Mutating an antibody against a gamma-butyrobetaine hydroxylase-like domain

The target is the gamma-butyrobetaine hydroxylase-like N-terminal domain-containing protein from a Marinimicrobia bacterium.

Target sequence: MNEQQVQIKDTEIVNDYLLIQWTDETDSVISLRMMRDNCPCASCAGEKDVLGNVYKGPPLKMTAQSYQLKGLQPVGYYGLRPFWADSHTTGIYTIELLKELAAAE

Starting antibody Fv, numbered sequentially along each chain: VH: EVKLVESGGGLVKPGGSLKLSCAASGFTFSSSFMSWVRQTADKRLEWVASITNSGTAYYSGSVKGRFTISRDIARNILYLQMSSLRSEDTAMYYCARGDSDDGYLDHWGQGTLVTVSS VL: DVVVTQTPLSLPVSLGDQASISCRSSEVRNWPLYINFLEWYLQKPGQSPKLLIYKTSDRAPGVPDRFSGSGSGTDFTLKISRVEAEDLGVYYCFDINPNSLKFGGGTKLEIK

Modelled complex:
């Protein structure tokens, strides 16, 4: 079953959580820790070569600032890019990933 | 290193159909965001469609319901199936790779020309 | 619908001049913590577009530092401090935000 073009209607930060309202009238709640620990960028999650092997860069030094949001950028119709207080900005969280993380409490 | 080659363009009458292909190499195709962008004769650029690394498709309002973006991961080919073509669909169609971390279109193919004319 | 307006449409220069290109999006956002970024692409004659600037101000690999991007909200600017012959072509801004995904109409940078 292909998903309809569900988009983000609104977002809110409450305590250490990101609340997302979806255009299909559903909601998601994701802890900021869950988001940061599952950042999909190459530095955090690694990248695959053409043979499928996963290569990661050096481990990032995590601080309290690594789990604080400075901002959010919606990307196209399909995701969010968080701006963390430690200046990490290289991660596009697709709608599918956001829902997966919200479900994984 | 990264290489994108479009094909399948041609002349077609209004109401017709055409399927574009984009052969990709030099990167992990299955993990990439891919887009079609078109350029009309007046040199304006228009985003057409994107497909995410999970296979979810997104379309501009001007083509939604008429075009289908898809991919063959085993063969590293991106497709654009165009139906119910109109004269305003006449353009050079580019295949472009979106950076998985930042979303920008970091590599573009040479394009394939689609002409919709009576 | 979002309209992305790029000015000027044609920008004649002498080599060595400073050039400035403006991009304005009609979109208004109400989201908390919203950050609006813009991209710039250059299409040289006979070529496909190539990325110059992303995240409003970050240069793509290999792009000289005479190119700088700035702006916030709905108003963005690309500046070229000293135009060289290799800079000639058509410049496009691209608004990647939701309900946009629109390119500006282009600015042709050409010799006087």
């Amino acid at each position: 079953m292909n998903e309809q073009q569900v988009q983000i209607k609104d977002t809110e930060i409450v305590n250490d959580y990101l609340l997302i309202q979806w255009t299909d009238e559903t909601d998601s709640v994701i802890s900021l820790r869950m988001m940061r620990d599952n950042c999909p960028c190459a530095s955090c999650a690694g990248e695959k070569d053409v043979l499928g092997n996963v290569y990661k860069g050096p481990p990032l030094k995590m601080t309290a600032q690594s789990y604080q949001l400075k901002g959010l950028q919606p990307v196209g119709y399909y995701g969010l890019r968080p701006f963390w207080a430690d200046s990490h900005t290289t991660g596009i969280y697709t709608i599918e990933l956001l829902k997966e993380l919200a479900a994984a409490e | 290193e990264v290489k994108l080659v479009e094909s399948g363009g041609g002349l077609v009458k209004p109401g017709g159909s055409l399927k574009l292909s984009c052969a990709a190499s030099g990167f992990t195709f299955s993990s990439s965001f891919m887009s079609w962008v078109r350029q009309t004769a007046d040199k304006r650029l228009e985003w057409v469609a994107s497909i995410t690394n999970s296979g979810t498709a997104y379309y501009s309002g001007s083509v939604k319901g008429r075009f289908t973006i898809s991919r063959d991961i085993a063969r590293n080919i991106l497709y654009l199936q165009m139906s119910s073509l109109r004269s305003e669909d006449t353009a050079m169609y580019y295949c472009a790779r979106g950076d998985s971390d930042d979303g920008y279109l970091d590599h573009w193919g040479q394009g394939t020309l689609v002409t919709v004319s009576s | 619908d979002v309209v992305v307006t790029q000015t000027p449409l044609s920008l004649p220069v002498s080599l060595g001049d400073q050039a400035s290109i403006s991009c304005r999006s009609s979109e208004v956002r109400n989201w908390p913590l919203y950050i609006n970024f813009l991209e710039w692409y250059l299409q040289k004659p006979g070529q496909s577009p190539k990325l110059l600037i992303y995240k409003t101000s970050d240069r793509a690999p290999g792009v000289p530092d005479r190119f700088s991007g700035s702006g916030s909200g709905t108003d963005f600017t690309l500046k070229i401090s000293r135009v060289e012959a290799e800079d000639l072509g058509v410049y496009y801004c691209f608004d990647i935000n939701p309900n946009s995904l629109k390119f500006g109409g282009g600015t042709k940078l050409e010799i006087k």

All structures here, and all verdicts on whether binding rises, falls or holds, are computed rather than measured.

Does heavy-chain Gly103→Val hurt binding to the target? Yes, predicted binding suffers badly. This CDR-H3 glycine only grazes target Arg81 and Ile92, and the valine mutant cannot be placed reliably on the target. The loop may need glycine's small size or backbone freedom, both of which a branched side chain takes away.

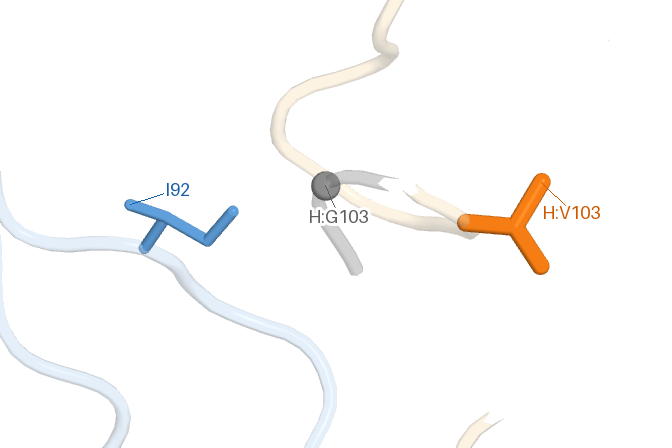
Heavy-chain Gly103→Val is overlaid on the baseline pose near target Ile92, with the old residue gray, the new one orange and the target blue. Dashes in these pictures mark polar contacts in a single prediction; the text counts only contacts that most of the models share.

Is heavy-chain Ser54→Lys a good idea or a bad one? A bad one: modelled binding drops sharply. The CDR-H2 serine lightly touches target Glu96. Lysine could in principle pair with that acid, but no dependable binding arrangement emerges. Perhaps the long side chain fits poorly despite its complementary charge.

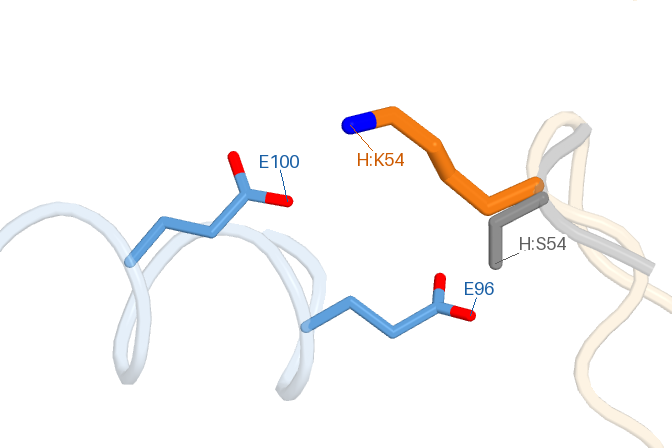
Heavy-chain Ser54→Lys is shown with target Glu96 and Glu100.

In what direction, if any, does heavy-chain Thr52→Asp move binding? Steeply downward, by prediction. The threonine, also in CDR-H2, rests against target Tyr78, while the mutant's position on the target is uncertain. A plausible cost is stripping water from a charged carboxylate to set it against an aromatic ring.

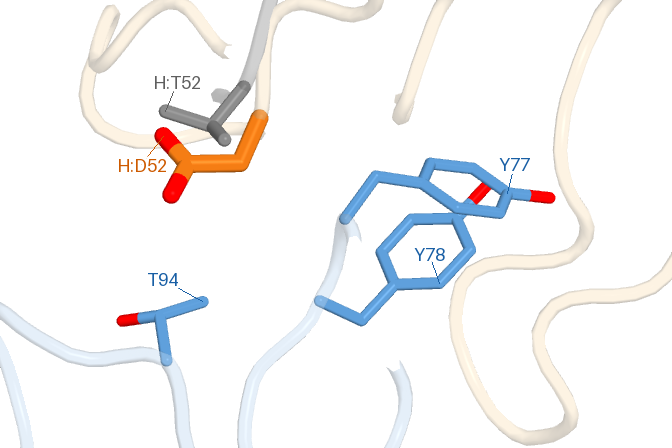
Heavy-chain Thr52→Asp is shown with target Tyr77, Tyr78 and Thr94.

Would heavy-chain Tyr58→Leu weaken binding? Yes, the computed loss is large. This CDR-H2 tyrosine lies against target Gln5, Tyr77 and Tyr78, and with leucine there is no convincing complex to inspect. Hydrophobic character alone seems insufficient, so the broad ring or its hydroxyl probably matters.

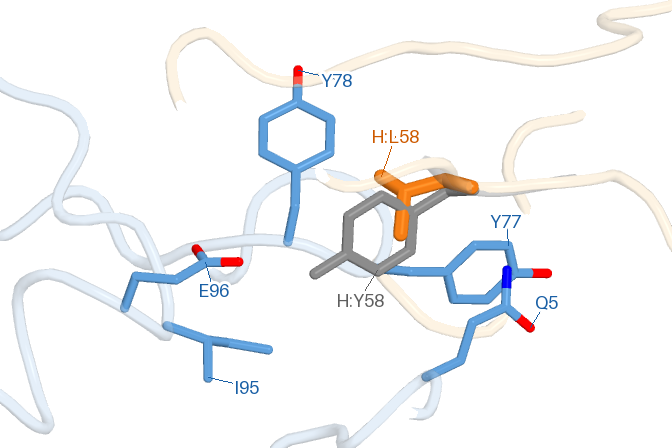
Heavy-chain Tyr58→Leu is overlaid on the baseline pose beside target Gln5, Tyr77 and Tyr78.

Is heavy-chain Thr52→Arg good or bad for binding? Bad, with a steep fall in expected affinity. The baseline's contact between threonine and target Tyr78 gives way to an unsettled model. Since both a negative and a positive replacement fare poorly, this site appears to prefer a compact, uncharged residue.

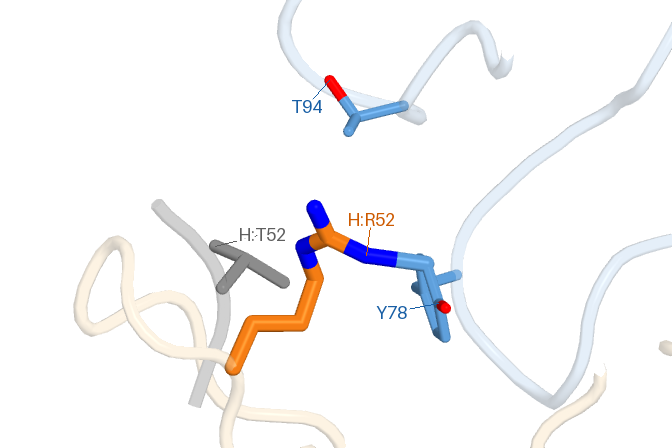
Heavy-chain Thr52→Arg is shown with target Tyr78 and Thr94.

Which way, if either, does light-chain Lys55→Asn shift binding? Downward, in the model. The CDR-L2 lysine hydrogen-bonds to target Thr89 and leans on target Arg81, despite their like charges. Asparagine would remove that repulsion, yet the mutant has no well-defined placement. Lysine's reach may be worth more than its charge costs.

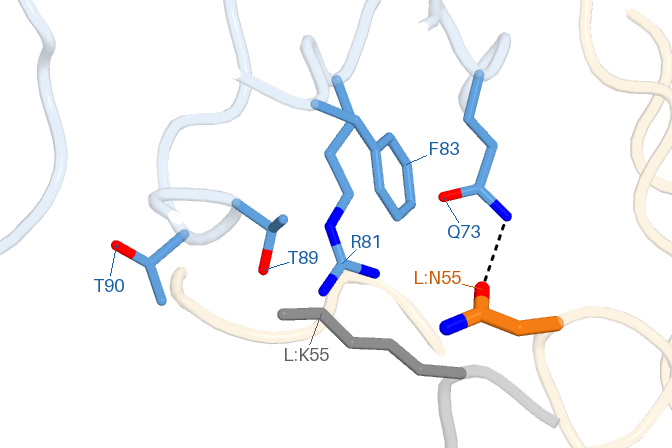
Light-chain Lys55→Asn is shown with target Arg81, Phe83 and Thr89.

Does binding suffer with light-chain Pro32→Asn? Yes, it is predicted to suffer greatly. This CDR-L1 proline merely brushes target Thr11 and Glu12, and the mutant yields no trustworthy contacts. Proline restricts the backbone, so it may hold its light-chain neighbors Trp31 and Leu33 in position against the target.

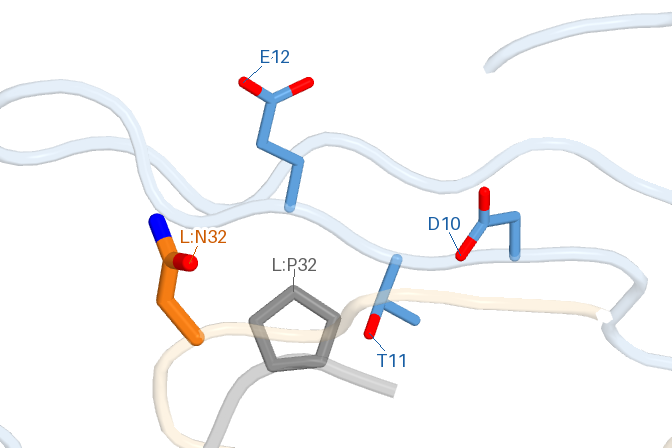
Light-chain Pro32→Asn is shown with target Asp10, Thr11 and Glu12.

Light-chain Leu101→Arg: good move or bad? Bad, as computed binding falls far below the baseline. The CDR-L3 leucine nestles against target Gly76 and Tyr77, whereas arginine leaves the binding geometry unresolved. A long, charged side chain probably suits this nonpolar contact poorly. The starting design is still the baseline.

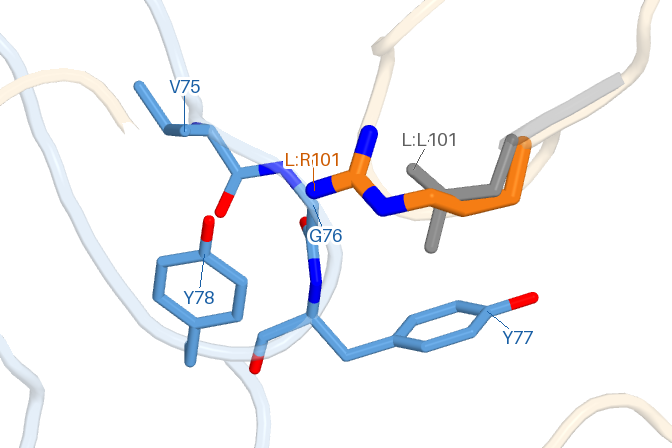
Light-chain Leu101→Arg is overlaid on the baseline pose beside target Val75, Gly76, Tyr77 and Tyr78.

Where, if anywhere, does light-chain Arg29→Tyr take binding? Upward, according to the prediction. The CDR-L1 arginine has no lasting contact with the target, but tyrosine settles against target Pro74. Aromatic rings pack well on proline, which may explain the gain. Light-chain Lys55 also picks up a hydrogen bond to the backbone of target Thr89. This mutant becomes the baseline.

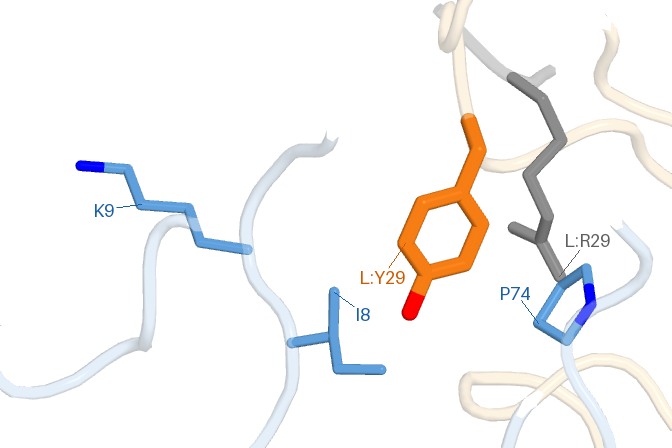
Light-chain Arg29→Tyr is shown with target Ile8, Lys9 and Pro74.

Does heavy-chain Ser100→Leu harm binding? No, it is actually predicted to help. Serine and leucine alike only skim target Ile92 from CDR-H3, and heavy-chain Thr56 loses its packing against target Glu96. These contacts do not explain the improvement. The leucine joins light-chain Tyr29 in the baseline.

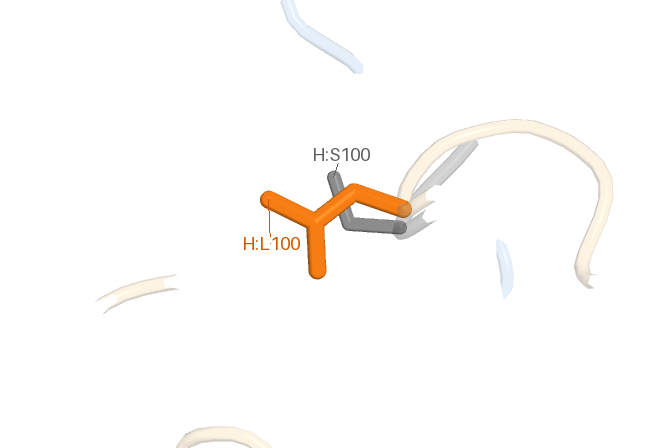
Heavy-chain Ser100→Leu is shown with no target residue close enough to be drawn.

Is light-chain Ile96→Gln a good or a poor choice? A poor one, since modelled binding drops. Both residues make a backbone-to-backbone hydrogen bond from CDR-L3 to target Gly76, but glutamine gives up isoleucine's packing against target Val75, a plausible source of the loss. Elsewhere, heavy-chain Lys64 gains contact with target Glu3, and the backbone of light-chain Phe37 loses a hydrogen bond to target Gln73.

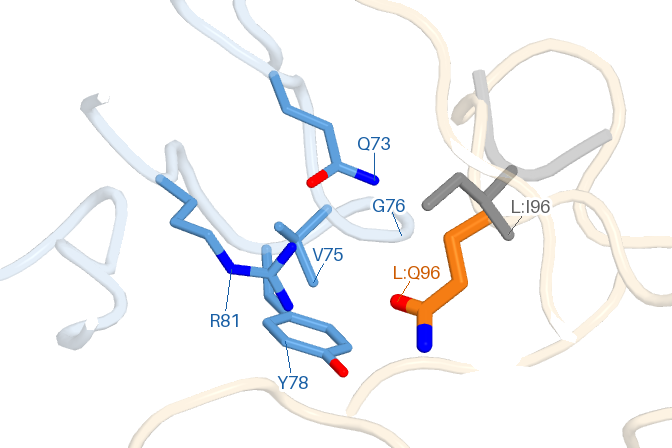
Light-chain Ile96→Gln is shown with target Gln73, Val75 and Gly76.

In what direction, if any, does light-chain Asn99→Leu push binding? Downward, as computed. Neither residue at this CDR-L3 position keeps steady contact with the target, though the hydrogen bond between light-chain Phe37 and target Gln73 again disappears. The effect may be indirect, through loop shape, but the contacts leave the cause open.

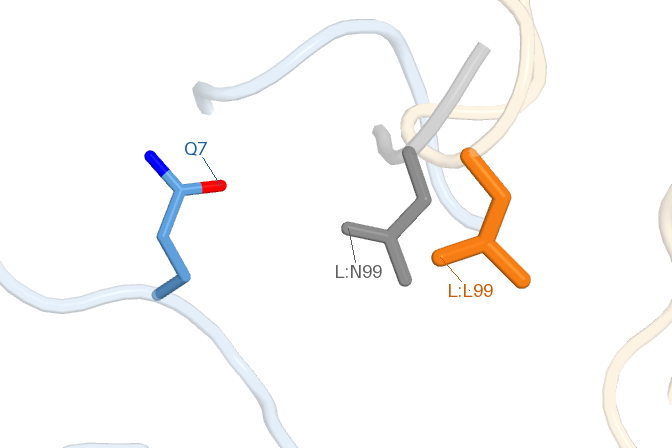
Light-chain Asn99→Leu is shown with target Gln7.

Would light-chain Lys55→Leu cost any binding? Yes, predicted binding weakens. Leucine still lies against target Arg81, but its side chain cannot make lysine's hydrogen bond to target Thr89. Together with the asparagine result, this suggests that the position needs both length and a hydrogen-bond donor at the tip.

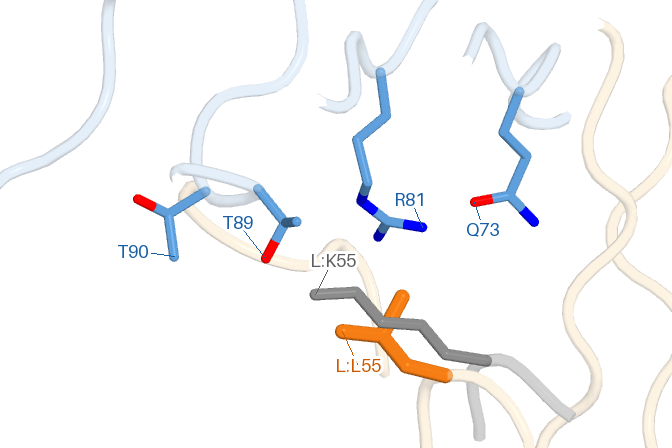
Light-chain Lys55→Leu is shown with target Gln73, Arg81, Thr89 and Thr90.

Heavy-chain Asp102→Asn: good idea or bad? Bad, with a large drop in expected binding. This CDR-H3 aspartate hydrogen-bonds through its backbone to target Arg81, with which it also forms a salt bridge in the starting design. Asparagine keeps no stable target contact, so the negative charge may help position the loop.

The changes spread. Heavy-chain Tyr104 gains contact with target Val75, Gly76 and Tyr78, but heavy-chain Asp101 loses its backbone bond to target Gly91. Light-chain Phe37 loses its bond to target Gln73, and light-chain Ile96 leaves target Val75.

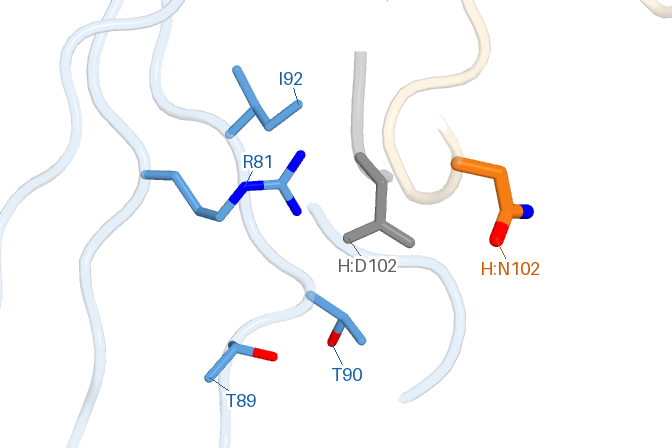
Heavy-chain Asp102→Asn is shown with target Arg81, Thr89, Thr90 and Ile92.

Which way, if at all, does light-chain Phe37→Val move binding? Upward, in the prediction. The CDR-L1 phenylalanine touches target Gln73 and Phe83, and its backbone hydrogen-bonds to that glutamine. Valine keeps only the packing against Gln73, so the contacts do not account for the gain, although a smaller residue might ease crowding. The hydrogen bond lost in earlier mutants appears dispensable, at least here. Valine enters the baseline.

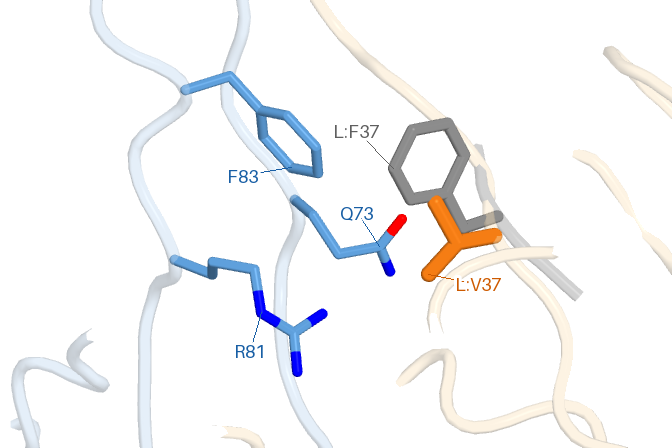
Light-chain Phe37→Val is shown with target Gln73, Arg81 and Phe83.

Does light-chain Asn97→Phe hurt binding? Yes, modelled binding suffers severely. The CDR-L3 asparagine just reaches target Pro74, while phenylalanine finds no steady partner. Light-chain Tyr29 leaves target Pro74, and target Gly76 loses both its backbone bond to light-chain Ile96 and its packing with light-chain Pro98. Target Arg81 gains a salt bridge with heavy-chain Asp102 but also sits close to the like charge of light-chain Lys55. The bulky ring probably disturbs the surrounding loops, and it is not kept.

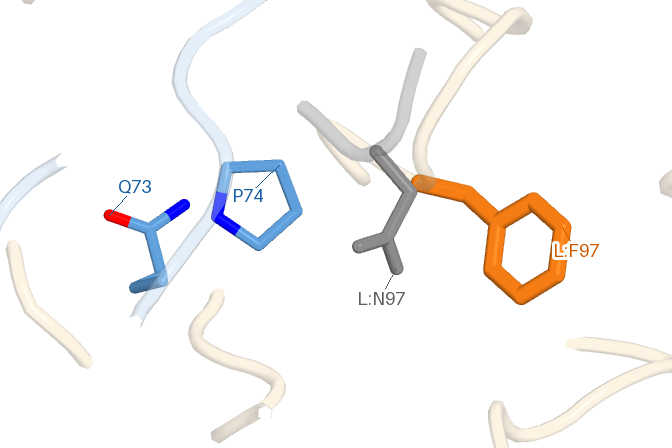
Light-chain Asn97→Phe is shown with target Gln73 and Pro74.

The best design overall carries heavy-chain Ser100→Leu + light-chain Arg29→Tyr + light-chain Phe37→Val. It is predicted to bind far better than the starting antibody, with moderate confidence in the modelled interface.

Final sequence: VH: EVKLVESGGGLVKPGGSLKLSCAASGFTFSSSFMSWVRQTADKRLEWVASITNSGTAYYSGSVKGRFTISRDIARNILYLQMSSLRSEDTAMYYCARGDLDDGYLDHWGQGTLVTVSS VL: DVVVTQTPLSLPVSLGDQASISCRSSEVYNWPLYINVLEWYLQKPGQSPKLLIYKTSDRAPGVPDRFSGSGSGTDFTLKISRVEAEDLGVYYCFDINPNSLKFGGGTKLEIK

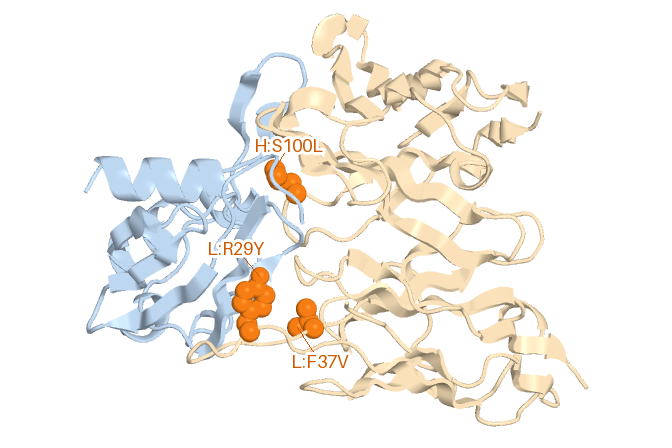
The whole final complex is shown with the target pale blue, the antibody pale orange and the side chains that differ from the start as orange spheres.

Against this target, the predictions favor aromatic and nonpolar side chains along its stretch from Pro74 to Tyr78. Light-chain Tyr29, Trp31, Tyr34 and Pro98 gather around target Pro74. Heavy-chain Phe33, Trp47, Tyr58 and the compact Thr52, together with light-chain Leu101, cover target Tyr77 and Tyr78. Backbone hydrogen bonds tie light-chain Leu33 and Ile35 to target Leu72, and the nonpolar light-chain Ile96 to target Gly76.

The favored polar contacts are specific: an acidic heavy-chain Asp102 by target Arg81, a long donor at light-chain Lys55 for target Thr89, and small hydroxyl-bearing residues at heavy-chain Ser54 and Thr56 for target Glu96. The models also prefer leucine at heavy-chain 100 and valine at light-chain 37, for less clear reasons.

The predictions argue against adding charge at heavy-chain 52 or 54 or light-chain 101, and against trading the ring of heavy-chain Tyr58 for leucine. They also favor keeping heavy-chain Gly103 and light-chain Pro32, Asn97 and Asn99, which hardly meet the target but may shape the loops that do.